Nanobody design against a winged helix-turn-helix protein

The target is a bacterial winged helix-turn-helix domain-containing protein, possibly a single domain of it: MAQAEQILEFLKKGNPITPIDALNLFGCFRLGARIFDLRREGYNIVTEIVEDGEKHYARYRLVED

The starting binder is this nanobody, numbered sequentially rather than by an antibody scheme: QVQLVESGGGLVQAGGSLRLSCAASGYTSSLDMMGWYRQAPGKERELVAGIIISNGKTYYADSVKGRFTISRDNAKNTVYLQMNSLKPEDTAVYYCAAVDWSPYYKDYWGQGTQVTVSS

The predicted pose of the binder on its target:
């Protein structure tokens, strides 16, 4: 199963995903690229900004209608 | 903007070793991960190894576990790939990659360095 499909299944269960989640769960090094691919396929994925100390990074969530 | 420069590729006999280097320059403080990909003729580019900048945790493709080691020199923003027990199947162009995890994510790639393993 391709990484994008694994990520999509995780998102469809209502779970948001961060780069560390994607790496630990699916070995995905480039989450942003996989999210780009999924958005091109028509999935409505929103980006949230998460701050952890002085760092900030993306967290992605599927919005289903 | 980040620039990545690979070095250390070459021709080596099966069973031999090579050490690749990747120096990062520019706005490197935003990088979250660095790693190595490879692409053999007619194949897609695949992840070989990666390292998280903040904590040094490493990741490897199954095909290279136990043979390859990624490491980094924080002071120089340089990562290394020590490749031992090389096989003809490891023949590929090896690309250094760097990733930031920001909402405006950016991937950076080097120009690649050829590794050829002869039987």
């Amino acid at each position: 199963m391709a990484q994008a499909e694994q990520i999509l299944e995780f998102l469809k269960k209502g779970n948001p995903i961060t780069p560390i989640d994607a790496l630990n769960l699916f070995g995905c090094f480039r989450l942003g690229a996989r999210i780009f691919d999924l958005r091109r396929e028509g999935y409505n994925i929103v980006t949230e900004i998460v701050e952890d100390g002085e760092k900030h990074y993306a967290r992605y969530r599927l919005v289903e209608d | 903007q980040v620039q990545l420069v690979e070095s250390g590729g070459g021709l080596v006999q099966a069973g031999g070793s090579l050490r690749l280097s990747c120096a990062a320059s520019g706005y490197t403080s935003s990088l979250d991960m660095m790693g190595w990909y490879r692409q053999a003729p007619g194949k897609e580019r695949e992840l070989v190894a990666g390292i998280i900048i903040s904590n040094g945790k490493t990741y490897y493709a199954d095909s290279v576990k136990g043979r390859f080691t990624i490491s980094r020199d924080n002071a120089k923003n340089t990562v290394y790939l020590q490749m031992n027990s090389l096989k003809p199947e490891d023949t590929a162009v090896y690309y250094c990659a760097a990733v930031d995890w920001s909402p405006y994510y950016k991937d950076y790639w080097g120009q690649g360095t050829q590794v050829t393993v002869s039987s």

Every structure and outcome here is a computed prediction, and none is measured.

Problem: Tag the candidate carrying D100N and S102G as predicted better, worse or tied against the starting nanobody.

Solution: Better, by a wide margin, and it becomes the incumbent. In the binder's CDR3, residue 100 has no steady target contact as Asp or Asn, and residue 102 only grazes the target's His56, Tyr57, Ala58 and Tyr60 as Ser or Gly. The contacts do not explain the gain, and neither replacement can be credited alone.

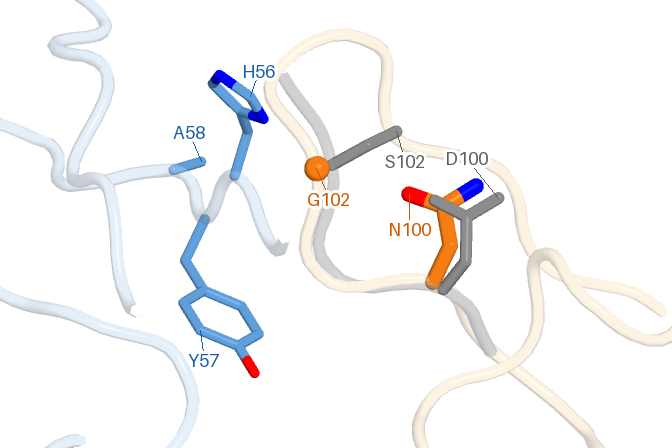
S102G and D100N are shown with the target's His56, Tyr57 and Ala58, with old side chains gray, new ones orange and target residues blue. In every panel, a dashed line is a polar contact in that particular model; a bond that most other predictions lack is treated as absent in the text.

Problem: Up, down or flat: where does predicted binding go with Y59F and G102A?

Solution: Sharply down, so the incumbent stays. In CDR2, the binder's Tyr59 lies against the target's Leu23 and hydrogen-bonds to Asn24. Phe lacks the hydroxyl for that bond, while Ala102 adds a methyl group and restricts the CDR3 backbone. The candidate has no reliable modelled position on the target, and either change could be responsible.

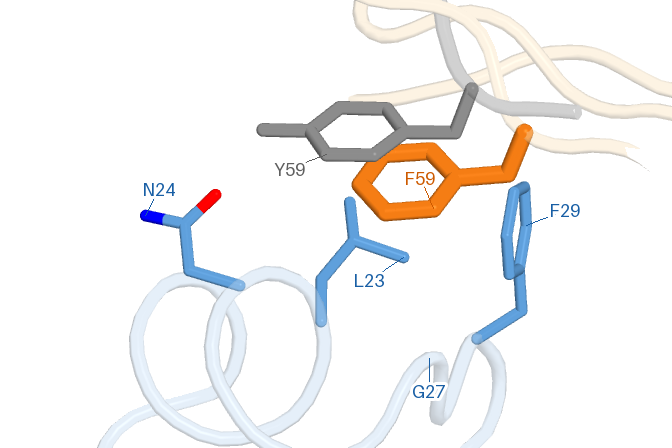
Y59F is shown with the target's Leu23, Asn24, Gly27 and Phe29.

Problem: Give a verdict on G102S with Y104P: is predicted binding tighter, looser or the same?

Solution: Much looser, and both replacements are dropped. No convincing complex emerges. In the incumbent's CDR3, Gly102 only brushes the target and Tyr104 has no steady contact, so lost contacts explain little. Exchanging flexible Gly for Ser and placing a second Pro beside Pro103 may distort the loop.

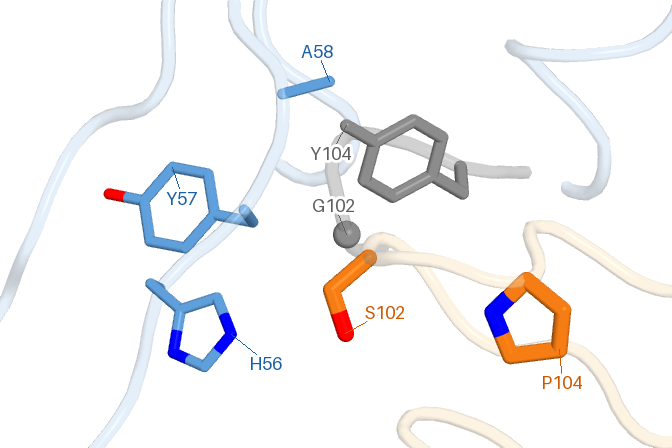
G102S and Y104P are shown with the target's His56, Tyr57 and Ala58.

Problem: Should the D107Q candidate be expected to bind worse than the incumbent?

Solution: Yes, far worse in the prediction, and it is set aside. The binder's Asp107, in CDR3, forms a salt bridge with Arg30 in a target loop. Gln still hydrogen-bonds to that arginine but is neutral and longer. With no other replacement involved, the result suggests that the charge pairing matters and a hydrogen bond is a poor substitute.

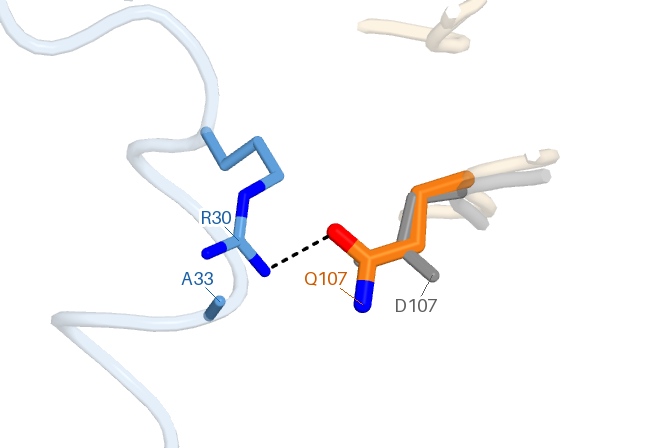
D107Q is shown with the target's Arg30 and Ala33.

Problem: True or false: Y59R with V99N strengthens predicted binding.

Solution: False; predicted binding is essentially unchanged, and the incumbent stays. The binder's Arg59 loses the hydrogen bond to the target's Asn24 but keeps contact with Leu23 and also reaches Phe29. In CDR3, Asn99 trades valine's packing against Phe29 for a hydrogen bond to that residue's backbone. The gains and losses may roughly cancel.

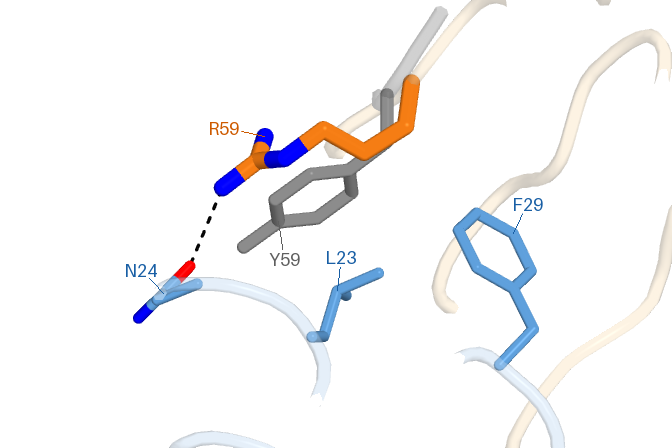
Y59R is shown with the target's Leu23, Asn24 and Phe29.

Problem: Is the candidate with Y59W and W101K predicted to be better, worse or tied?

Solution: Far worse, and it is discarded, with no dependable binding pose. The incumbent's Trp101, in CDR3, nestles against the target's Pro19, Ile20 and Tyr57, and its backbone hydrogen-bonds to that of Ala58. Lys puts a flexible, charged chain where a broad ring meets a largely nonpolar patch. That is a plausible cause, though the bulkier Trp59 beside the target's Leu23 may contribute.

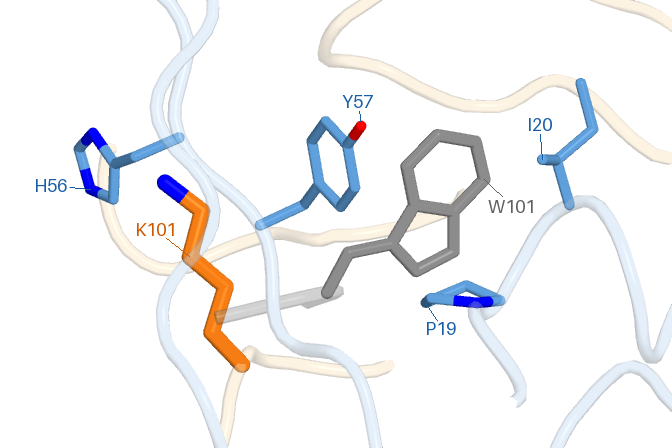
W101K is shown with the target's Pro19, Ile20, His56 and Tyr57.

Problem: Do Y59T and Y105I send predicted binding up or down, or leave it flat?

Solution: Steeply down, so neither is kept. The binder's Tyr105, in CDR3, rests on the target's Arg30 and on helical Gly32 and Ala33, whose small size lets a flat ring come close. Branched Ile may fit that surface poorly, and short Thr59 may fall short of Leu23. The candidate's placement is too uncertain to tell.

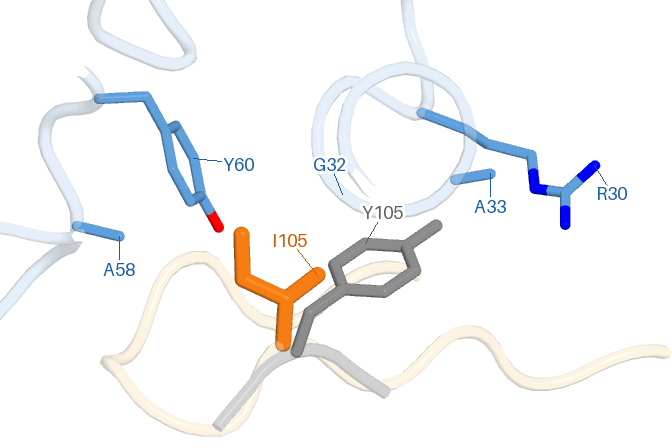
Y105I is shown with the target's Arg30, Gly32, Ala33, Ala58 and Tyr60.

Problem: What is the predicted verdict on M34Y with G50M: tighter, looser or the same?

Solution: Looser, and the incumbent stands. The binder's Met34 in CDR1 and Gly50 in CDR2 each skim the target's Phe29. The new Met50 packs against that ring, while Tyr34 has no steady contact. Elsewhere the binder's Asp107 gains packing with Arg30, but its Met33 loses Leu23, its framework Tyr37 loses Arg30, and its Tyr59 loses the bond to Asn24. The added bulk may push neighboring contacts out of place.

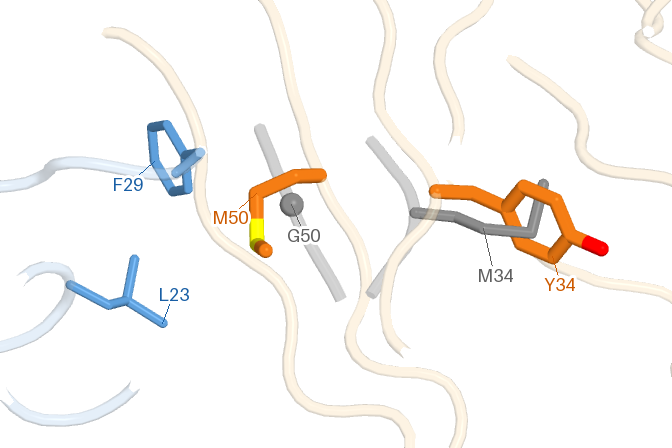
G50M and M34Y are shown with the target's Leu23 and Phe29.

Problem: Would Y59K with Y105M be expected to bind worse than the incumbent?

Solution: Yes, the prediction is much worse, and the pair is dropped. The binder's Lys59 meets the target's Phe29 instead of Leu23 and Asn24. Met105 holds none of the tyrosine's contacts with Arg30, Gly32 and Ala33. Extra packing between the binder's Asp107 and Arg30 apparently cannot make up for these losses.

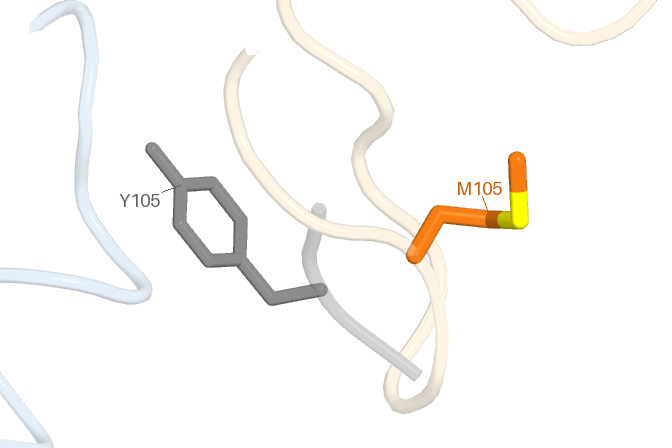
Y105M is shown with the old binder laid onto the new pose, and no target residue is near enough to be drawn.

Problem: True or false: Y105A with D107I improves predicted binding.

Solution: False; predicted binding becomes far weaker, and the incumbent remains. The candidate finds no trustworthy pose. Ala105 removes the ring that covers the target's Arg30, Gly32 and Ala33, and nonpolar Ile107 cannot form the salt bridge. Two of the binder's holds on Arg30 thus go at once, which probably explains the drop.

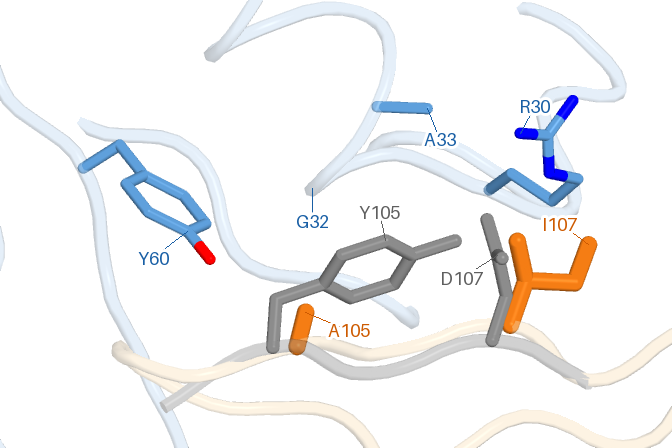
Y105A and D107I are shown on the earlier design's pose, with the target's Arg30, Gly32, Ala33 and Tyr60.

Problem: Tag the P103V candidate as predicted better, worse or tied.

Solution: Tied, so Pro stays. The binder's Pro103, in CDR3, leans on Ile49 in a target strand. Val keeps that contact and adds Thr47, with no clear benefit. Either small nonpolar side chain seems to suit the site.

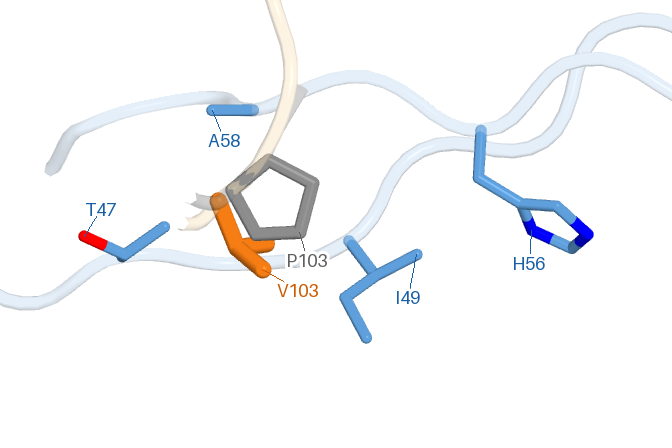
P103V is shown with the target's Thr47, Ile49, His56 and Ala58.

Problem: Answer up, down or flat: how do G102S and Y105F affect predicted binding?

Solution: Down, and neither is carried forward. The binder's Ser102 still only grazes the strand around the target's Tyr57, while Phe105, despite its ring, has no steady contact with Arg30, Gly32 or Ala33. The binder's Pro103 picks up Thr47 and Ala58 and its Asp107 packs against Arg30, but its Met33 loses Leu23. The missing hydroxyl may matter, or Ser102 may shift the loop.

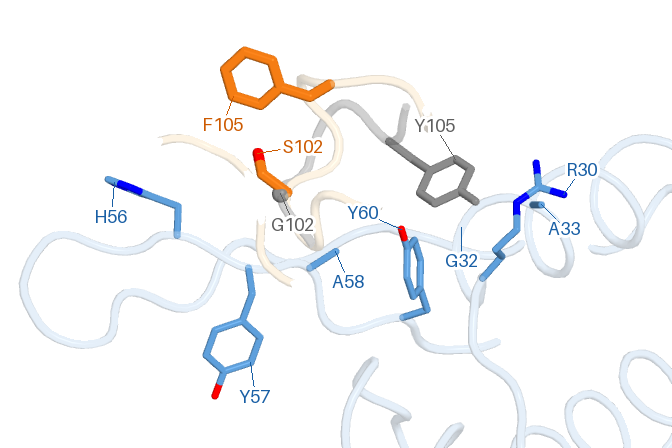
G102S and Y105F are shown with the target's Arg30, Gly32, Ala33, His56, Tyr57, Ala58 and Tyr60.

Problem: Give a verdict on K57N with Y104D: tighter, looser or the same in the prediction?

Solution: Tighter, and this candidate becomes the incumbent. The binder's Lys57, in CDR2, makes only glancing contact with the target's Asn24, and Asn57 makes no steady contact. Neither Tyr nor Asp at binder position 104 engages the target steadily. The pair makes the nanobody more negative, but the contacts offer no explanation for the gain.

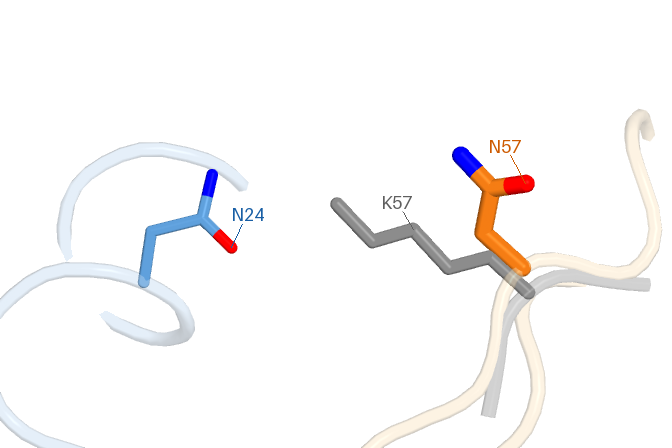
K57N is shown with the target's Asn24.

Problem: Should Y59F on its own be expected to bind worse than the incumbent?

Solution: No, the prediction is about the same, and Tyr is retained. The binder's Tyr59 now sits against the target's Leu23 and Gly27. Phe keeps only Leu23, and the binder's Met33 loses its own contact with that leucine. The hydroxyl looks dispensable here, which casts suspicion on G102A in the earlier pairing, although the incumbent has changed since.

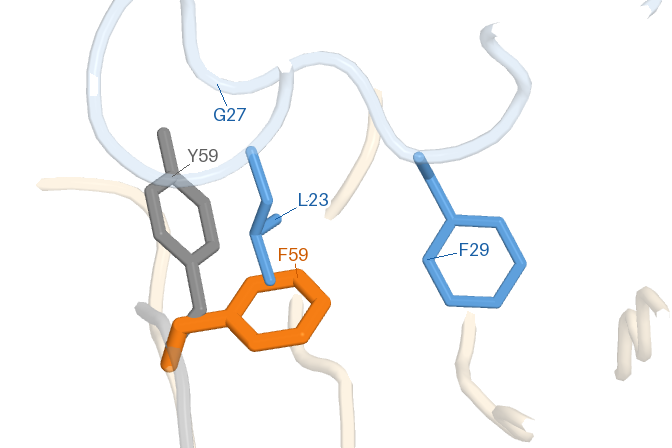
Y59F is shown with the target's Leu23, Gly27 and Phe29.

Problem: True or false: M33A strengthens predicted binding.

Solution: True, predicted binding improves, and the candidate takes over as incumbent. In CDR1, the binder's Met33 touches the target's Leu23 and Phe29, while Ala keeps only Phe29. The binder's Asp32 gains packing against the target's Tyr57, and its Trp101 gives up Ile20 but gains a hydrogen bond to the backbone of Phe29. The smaller side chain may give its neighbors room to settle more favorably.

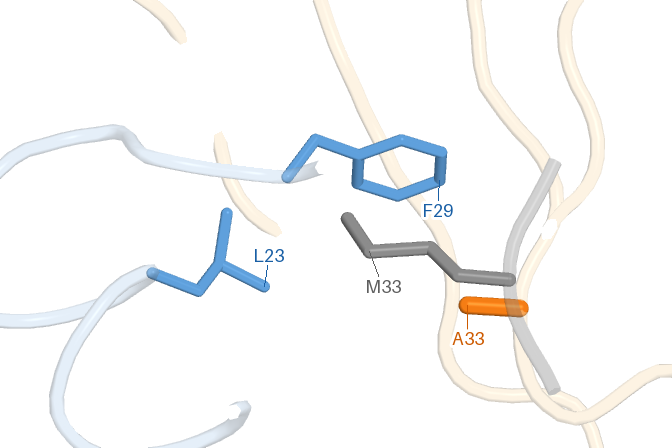
M33A is shown with the target's Leu23 and Phe29.

Problem: Is the candidate with I52M and Y105T predicted to be better, worse or tied?

Solution: Far worse, and the incumbent holds. In CDR2, the binder's Ile52 only brushes the target's Ile20 and Tyr57, whereas Met packs against Ile20 and Leu23. Thr105, however, keeps just a faint touch on Gly32. Elsewhere the binder's Leu47, Trp101 and Asp107 gain packing with Gly27, Leu23 and Arg30, respectively. Its Tyr37 loses Arg30, its Pro103 loses Ile49, and its Trp101 loses the backbone bond to Ala58. The new contacts appear not to repay the loosened CDR3.

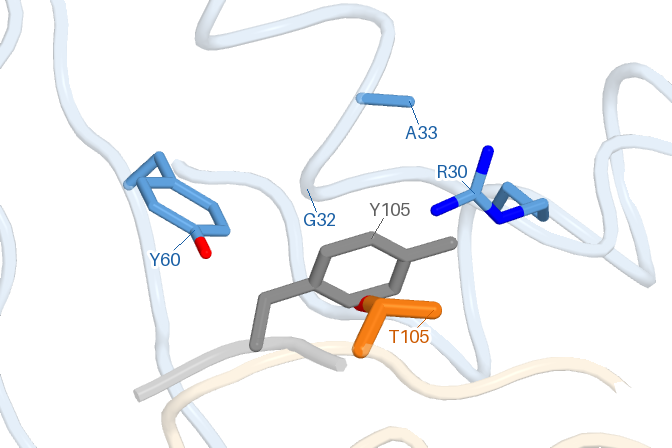
Y105T is shown with the target's Arg30, Gly32, Ala33 and Tyr60.

The best design carries M33A, K57N, D100N, S102G and Y104D. It is predicted to bind far better than the start, with a confidently modelled interface: QVQLVESGGGLVQAGGSLRLSCAASGYTSSLDAMGWYRQAPGKERELVAGIIISNGNTYYADSVKGRFTISRDNAKNTVYLQMNSLKPEDTAVYYCAAVNWGPDYKDYWGQGTQVTVSS

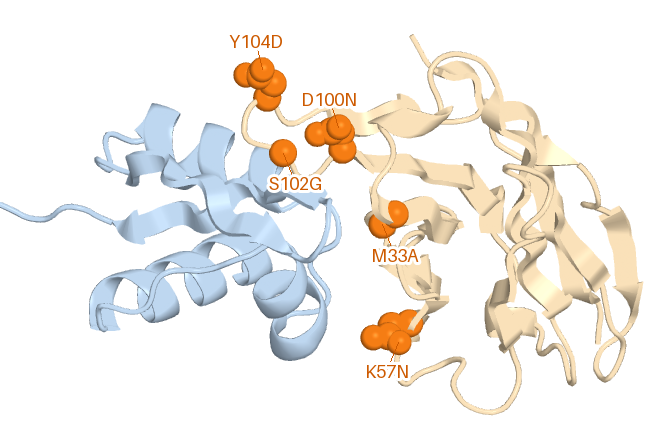
The whole final complex has the target in pale blue, the binder in pale orange and the side chains that differ from the start as orange spheres.

The predictions favor a binder that surrounds the target's Phe29 and Arg30. Phe29 takes nonpolar contacts from the binder's Ala33, Tyr37, Leu47, Val99 and Trp101, with small Ala preferred to Met at 33. Arg30 is flanked by the binder's Tyr37, Tyr105 and Trp109 and calls for a negative partner at 107. Binder position 101 appears to need a large aromatic that reaches Pro19 and Tyr57 while its backbone pairs with Ala58. Tyr105 also covers Gly32 and Ala33, and every candidate replacing it fares worse, though always alongside another change.

The binder's Asp32 supplies a salt bridge to the target's Lys55, but is never varied. There is latitude at binder position 59, where Tyr or Phe can cover Leu23, and at 103, where Pro or Val can meet Ile49. The predictions also favor keeping Asn100 with Gly102 and Asn57 with Asp104, each supported as a pair. They argue against neutralizing Asp107, giving up Trp101 or Tyr105, enlarging Gly102, or adding bulk at 34 and 50 together.